The starting design was a 65-residue minibinder modelled against an XRE-family helix-turn-helix transcriptional regulator from Bacteroidota. The effects on binding described here are plausible, but they and the structures were computed and never measured.

Target sequence: MIYICQFVVMAQFDRKIIGENIKALREASGLSQQDFSHLVEISRRSIANIEAGNGGNNLDLLDRISTFFNVKIADILKKEINLTLNFRENLLSYHKNNEPLLILLNKQPNITYAIKYKLLKSDFLDTPKEVNEIKSFFAQYGWKYLGTSISNALKREQDKIIVTRHELKRNTNIYSKTGKIIPTESQ

Starting design: MDEIYYEVTSPEDAERAFRELMKRYREKGMDDDEIILQLLYILSQLDDPEQAEFLYKIIKRLFKQ

Predicted complex (target, then binder):
Amino acid sequence: MIYICQFVVMAQFDRKIIGENIKALREASGLSQQDFSHLVEISRRSIANIEAGNGGNNLDLLDRISTFFNVKIADILKKEINLTLNFRENLLSYHKNNEPLLILLNKQPNITYAIKYKLLKSDFLDTPKEVNEIKSFFAQYGWKYLGTSISNALKREQDKIIVTRHELKRNTNIYSKTGKIIPTESQ
Amino acid sequence: MDEIYYEVTSPEDAERAFRELMKRYREKGMDDDEIILQLLYILSQLDDPEQAEFLYKIIKRLFKQ
Repeated sequence: MIYICQFVVMAQFDRKIIGENIKALREASGLSQQDFSHLVEISRRSIANIEAGNGGNNLDLLDRISTFFNVKIADILKKEINLTLNFRENLLSYHKNNEPLLILLNKQPNITYAIKYKLLKSDFLDTPKEVNEIKSFFAQYGWKYLGTSISNALKREQDKIIVTRHELKRNTNIYSKTGKIIPTESQ
Repeated sequence: MDEIYYEVTSPEDAERAFRELMKRYREKGMDDDEIILQLLYILSQLDDPEQAEFLYKIIKRLFKQ
């Protein structure tokens, strides 16, 4: 028995929820918008619009996306989709007979994935690090990112990354993980 | 019309309930895109994900997906 409760048109669904969840799924997969658009056969412009909260009402596109990620529609509709740490690995296994997808997913993931799902999930930034040390951290996975790509991506994680100046090296930033904790500097 | 409850025991009951909701939304001036978002909102409020998946299939059928 299912009860459907209807309010007066006061409670509008926020398309940003769908967009943020789809963006989170794509980033957890290590896919660029362009590679993702090719894999799901949706234009890159449509992907960008959906992720920005200006789409999500096209049921055919929503169905393609949920099927590609192997997620239920209910998960996409709820605030803050709950993603496992192994989502990318599970996605590769789910699509193991899809060779074009495996070629795209097995190449070097984008810098957003590398930071969010490898660097920040490790203890590497529990102590301060320079960009060159972070490059060496990624080199252990066989990944090469430009130093400017790393620093720009770290700025996008401002709630989780503290940037300070190196005391001994001029014009050198050091990065450490603290989340919402503001570090106290002793003199 | 603060709350309207539909007792749904079959796919036909679900389809009938959604058609009535769609009619009410159209009378309020909503277009198909707005109506779809309202129906997805209803699904987002369900506690049972299997019920949400079932009703989602009905919604897709109503919009000839």

The binder had one strand and three helices. Its strand lay along the target's N-terminal strand, with backbone hydrogen bonding between binder Val8 and target Ile2. Helix 1 touched target Ile4 and Gln6, while helix 2 covered target Phe13, Arg15, Asn57, Leu59 and Leu77. Helix 3 reached target Ile2, Leu59, Lys72 and Ile73, and its Lys60 formed a salt bridge with target Asp63.

## Trial 1: E7L/K60Y

Binder Glu7, in the strand, rested against target Met1, and binder Lys60 paired with target Asp63. In the E7L/K60Y variant, predicted recognition of the target was poorer than in the starting design, which remained the current lead.

Leu7 only grazed target Ile2 and Tyr3. Tyr60 lay against target Leu59 but had no charge to offer Asp63. Other contacts shifted too, and binder Asp33 lost its hydrogen bond to target Asn57. The missing salt bridge may have mattered, though neither mutation was tested alone.

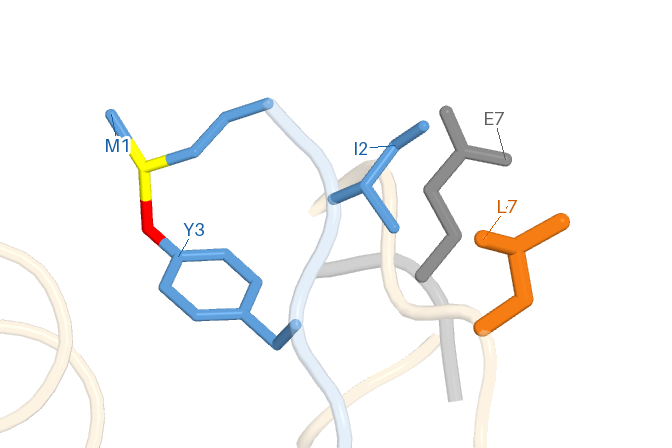
E7L near target Met1, Ile2 and Tyr3, with the old side chain in gray, the new one in orange and target residues in blue. Only one of the repeated predictions is pictured each time, with dashes for its possible hydrogen bonds; the text follows the consensus of the predictions, so the two can differ.

## Trial 2: M30L/Q51F

Binder Met30, in the loop after helix 1, had no lasting contact with the target, while Gln51 in helix 3 touched target Ile2. M30L/Q51F was flagged for a possible gain in predicted affinity and became the current lead.

Leu30 met target Met10, and Phe51 settled against target Tyr3 and Cys5. The binder's N-terminus also engaged: Met1 touched target Val8, Asp2 made backbone hydrogen bonds with target Val9, and Glu3 hydrogen-bonded to target Gln6. The two nonpolar side chains plausibly helped seat the target's hydrophobic N-terminal stretch, but their contributions could not be separated.

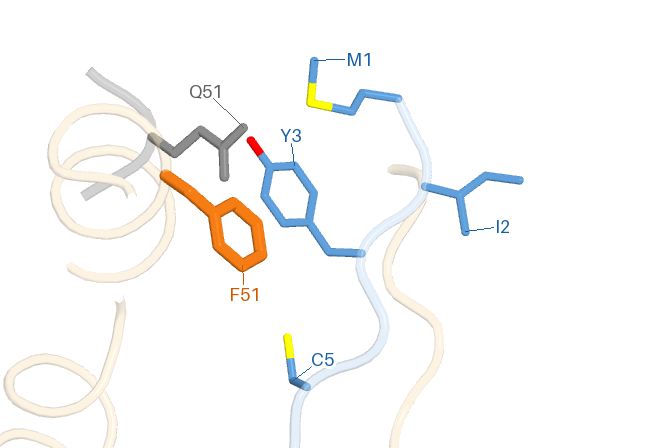
Q51F with target Met1, Ile2, Tyr3 and Cys5.

## Trial 3: E50Q

Binder Glu50, in helix 3, formed a salt bridge with target Lys72. Predicted binding by the E50Q variant trailed that of the current lead, so the mutation was dropped.

Gln50 kept no regular contact with the target. Hydrogen bonds from binder Asp33 to target Asn57 and from binder Gln38 to the backbone of target Met10 also disappeared. Glutamine is nearly the same shape as glutamate, which suggests that the negative charge was what counted here.

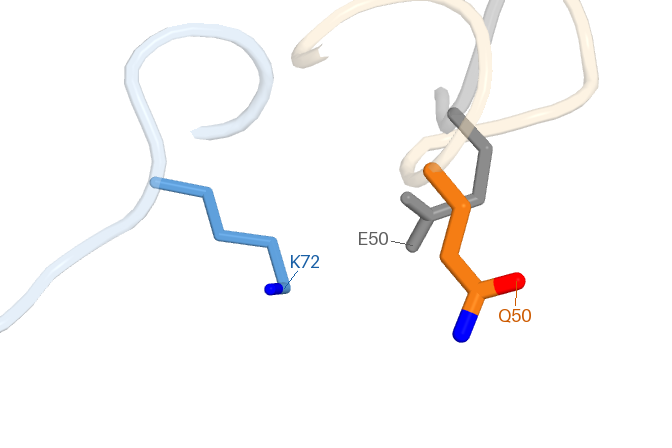
E50Q with target Lys72.

## Trial 4: L46P

Binder Leu46, in the loop between helices 2 and 3, hydrogen-bonded through its backbone to target Lys78. According to the prediction, the L46P variant bound the target worse than the current lead, and it was set aside.

Pro46 did not hold on to the target. Binder Ser44 also lost its backbone bond to Lys78, and binder Gln38 its bond to target Met10. Proline lacks an amide hydrogen and restricts backbone geometry, so it probably disturbed the loop shape that received Lys78.

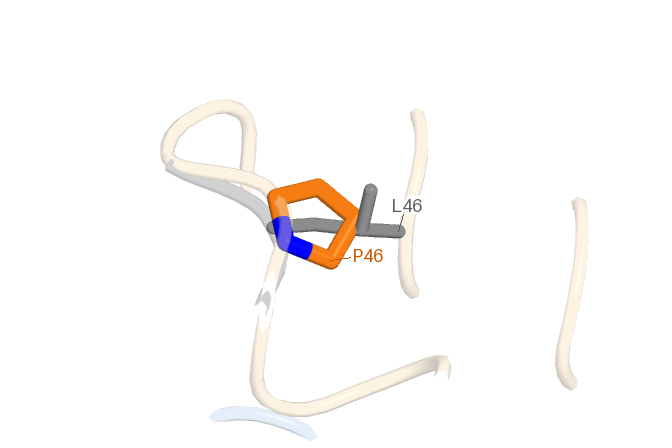
L46P, with no target residue near enough to be drawn.

## Trial 5: E3Q

Binder Glu3, in the strand, lay against target Gln6 and hydrogen-bonded to it. With E3Q, modelled binding to the target stayed level, and the current lead was retained.

Gln3 preserved both interactions. An amide can hydrogen-bond to glutamine much as a carboxylate can, so the charge appeared dispensable.

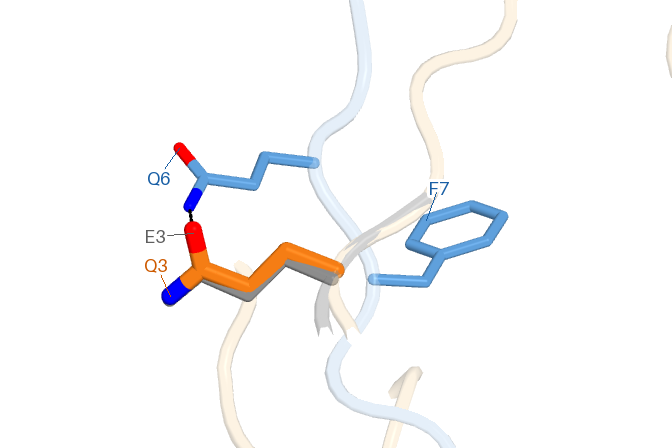
E3Q with target Gln6 and Phe7.

## Trial 6: E3L

This mutation put a nonpolar side chain in place of the same binder Glu3, the partner of target Gln6. In the E3L variant, predicted recognition of the target was intact, and the current lead stood.

Leu3 gave up the hydrogen bond but touched target Gln6 and Val8. Either the added packing compensated or the bond had been worth little.

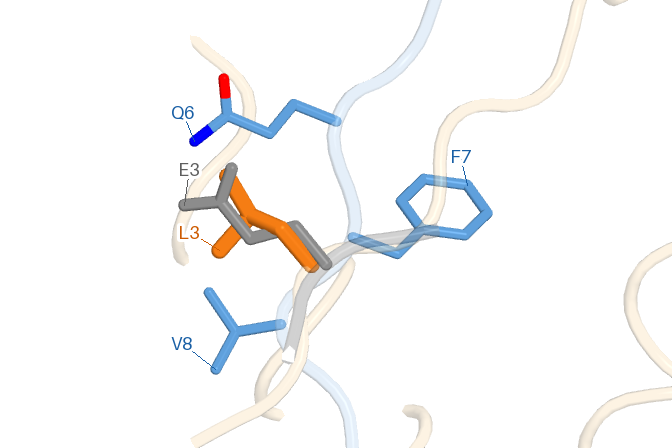
E3L with target Gln6, Phe7 and Val8.

## Trial 7: Y56F

Binder Tyr56, in helix 3, sat against target Leu62 and Ile73. Y56F was flagged for a possible rise in computed affinity and was carried forward in the current lead.

Phe56 kept those neighbours and added target Leu59 and Asp63. Binder Lys60 gained a salt bridge with target Asp60. On the other hand, binder Glu53 came close to the like-charged target Asp63, and binder Met1 and Glu3 lost some packing. A hydroxyl is costly to bury without a partner, so removing it probably let the ring fit this largely hydrophobic patch better.

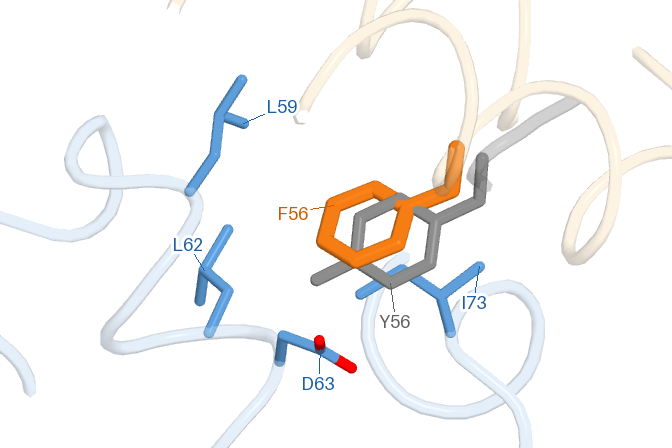
Y56F with target Leu59, Leu62, Asp63 and Ile73.

## Trial 8: E50D/A52V

Both mutations lay in helix 3, where binder Glu50 paired with target Lys72 and binder Ala52 only brushed target Ile73 and Ala74. Predicted binding by the E50D/A52V variant surpassed that of the current lead, which it replaced.

Asp50 maintained the salt bridge with a shorter side chain, and Val52 packed against target Ala74, although binder Phe63 left target Leu59. Valine may have filled space that alanine could not, but the gain belongs to the pair. Together with trial 3, this suggested that position 50 needed an acid and could accept either length.

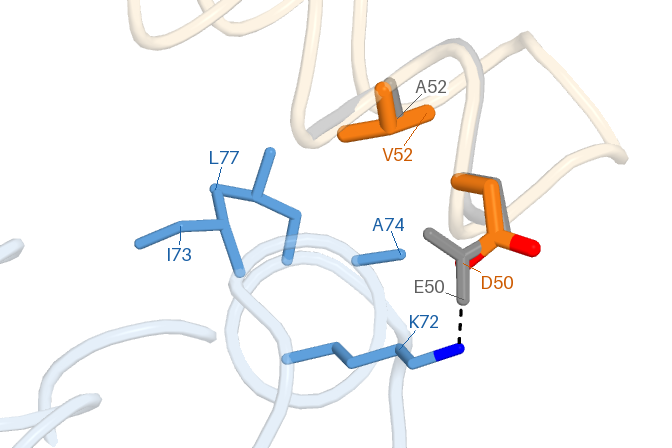
A52V and E50D with target Lys72, Ile73, Ala74 and Leu77.

## Trial 9: R24K/E34Q

Neither binder Arg24 in helix 1 nor Glu34 in helix 2 touched the target consistently. According to the prediction, the R24K/E34Q variant bound no differently from the current lead, and it was not adopted.

Lys24 and Gln34 also stayed clear of the target, which probably explains why these mild changes were tolerated.

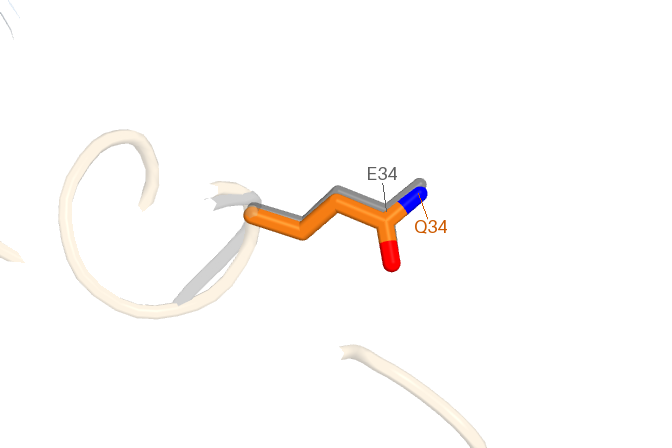
E34Q, with no target residue close enough to show.

## Trial 10: L30F

Binder Leu30, introduced in trial 2, rested on target Met10. Given L30F, computed binding held steady, and leucine was kept.

Phe30 touched the same methionine, while binder Tyr25 lost contact with it. The site seemed to accept either hydrophobic side chain without rewarding the extra bulk.

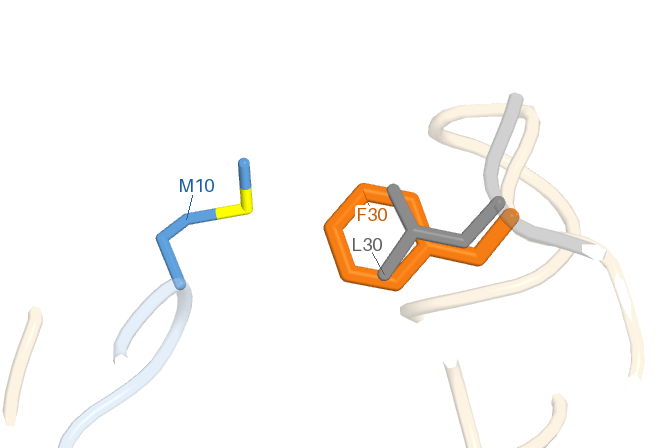
L30F with target Met10.

## Trial 11: D2K/R24K

Binder Asp2, just before the strand, made only glancing contact with target Phe7, Val8 and Val9, and binder Arg24 had no regular partner. In the D2K/R24K variant, modelled recognition of the target was unchanged, so the current lead stayed.

Lys2 skimmed target Phe7 and Val8, Lys24 remained out of contact, and binder Tyr6 picked up target Ile4. The charge reversal at position 2 probably mattered little because its target neighbours were uncharged.

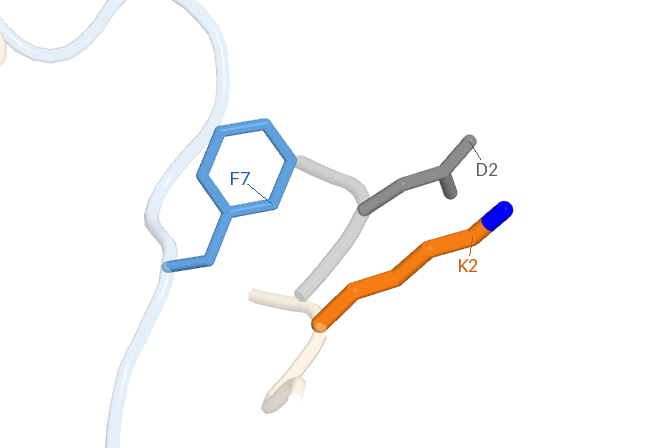
D2K with target Phe7.

## Trial 12: E3N

Binder Glu3 still hydrogen-bonded to target Gln6 and lay against it. E3N was flagged as possibly neutral for predicted affinity and was not carried forward.

The shorter Asn3 only grazed target Gln6, Phe7 and Val8, and binder Leu30 lost touch with target Met10. With glutamine, leucine and asparagine all tolerated, the hydrogen bond at position 3 appeared to contribute little.

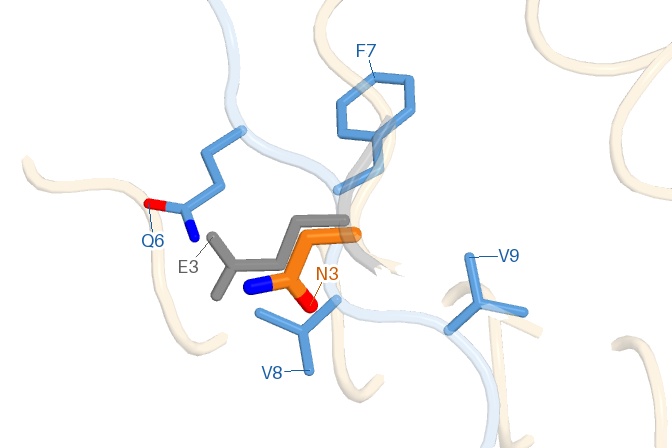
E3N with target Gln6, Phe7, Val8 and Val9.

## Trial 13: F18V

Binder Phe18, in helix 1, had touched target Ile4 in the starting design but had no persistent target contact in the current lead. Predicted binding by the F18V variant resembled that of the current lead, and phenylalanine was retained.

Val18 made no lasting contact either, while binder Phe56 packed more consistently on target Leu62. The ring at position 18 seemed unnecessary for the modelled interface.

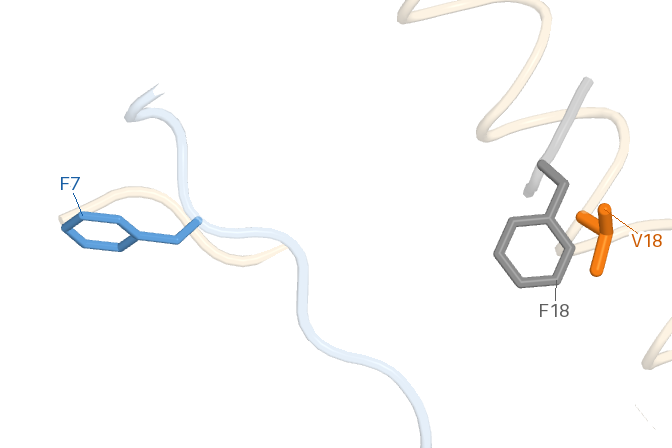
F18V with target Phe7.

## Trial 14: Y25F/L37M

Binder Tyr25 in helix 1 touched target Met10, and binder Leu37 in helix 2 lay against target Arg15. According to the prediction, the Y25F/L37M variant bound about as well as the current lead, which stayed in place.

Phe25 lost the contact with Met10, whereas Met37 kept Arg15 and reached target Asn57. Binder Phe56 again gained contact with target Leu62. Small gains and losses may have cancelled out.

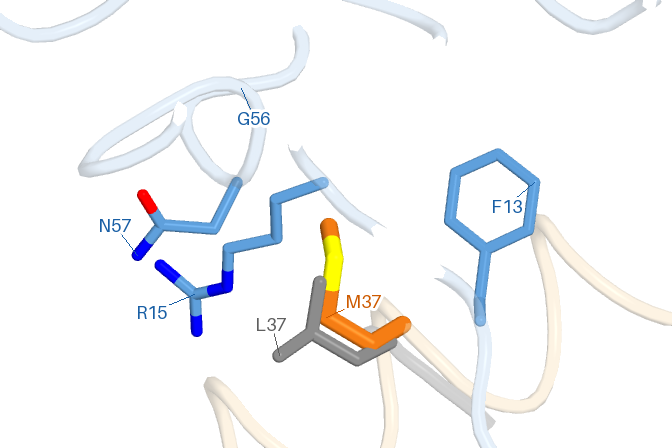
L37M with target Phe13, Arg15, Gly56 and Asn57.

## Trial 15: I4Y/Q45N

Binder Ile4, in the strand, lightly touched target Cys5, Gln6 and Phe7, while Gln45 at the end of helix 2 had no stable target contact. With I4Y/Q45N, expected binding stayed level, and the mutations were not kept.

Tyr4 only brushed target Cys5 and Gln6, and Asn45 found no partner. Both positions appeared too peripheral for these changes to matter.

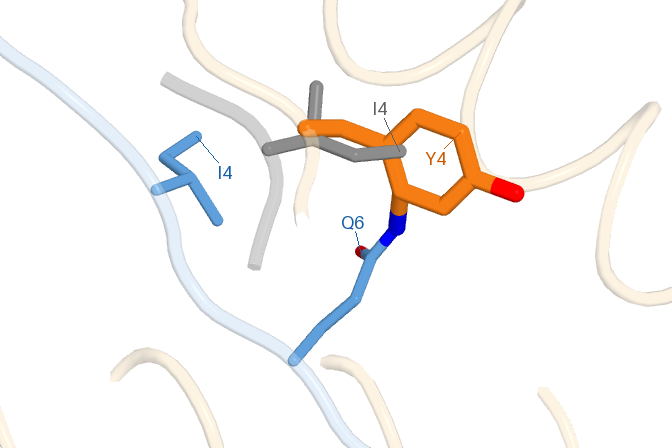
I4Y with target Ile4 and Gln6, with the old binder superimposed on the new pose.

## The best design and what the predictions favor

The best design came from trial 8 and carried M30L/E50D/Q51F/A52V/Y56F.

Final design: MDEIYYEVTSPEDAERAFRELMKRYREKGLDDDEIILQLLYILSQLDDPDFVEFLFKIIKRLFKQ

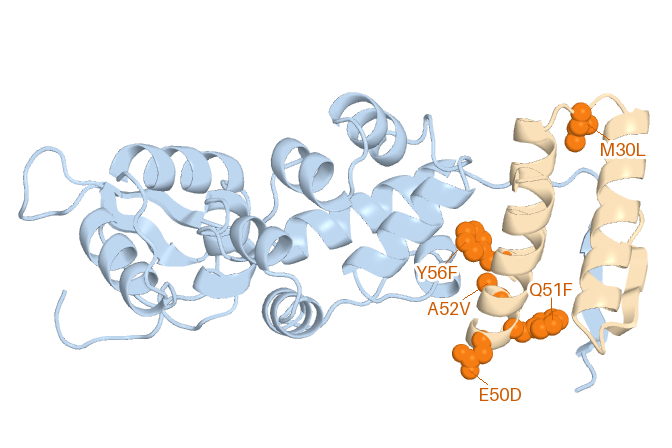
The final complex, with the target in pale blue, the binder in pale orange and side chains that differ from the start as orange spheres.

This design was predicted to bind far better than the start, with a confidently modelled interface. Its strand pairing had shifted, so that binder Val8 bonded to the backbone of target Tyr3 and binder Tyr6 to that of target Cys5.

The predictions favored hydrophobic side chains on helix 3, most clearly phenylalanine over tyrosine at binder position 56, facing target Leu59 and Ile73. Phe51 against target Tyr3, Val52 against target Ala74 and Leu30 against target Met10 each arrived in a favorable pair of mutations, and phenylalanine served equally at position 30. Helix 2 supplied further packing on target Phe13, Leu59 and Leu77 through binder Ile36, Leu40, Tyr41 and Leu43, none of which was varied.

Around this packing, the predictions favored an acid at binder position 50 for target Lys72 and, less certainly, lysine at 60 for target Asp60 and Asp63. They argued against neutralizing position 50 or placing proline at 46, where the binder's backbone held target Lys78. Binder positions 2, 3, 4, 18, 24, 34 and 45 tolerated the mutations tried but offered no predicted gain.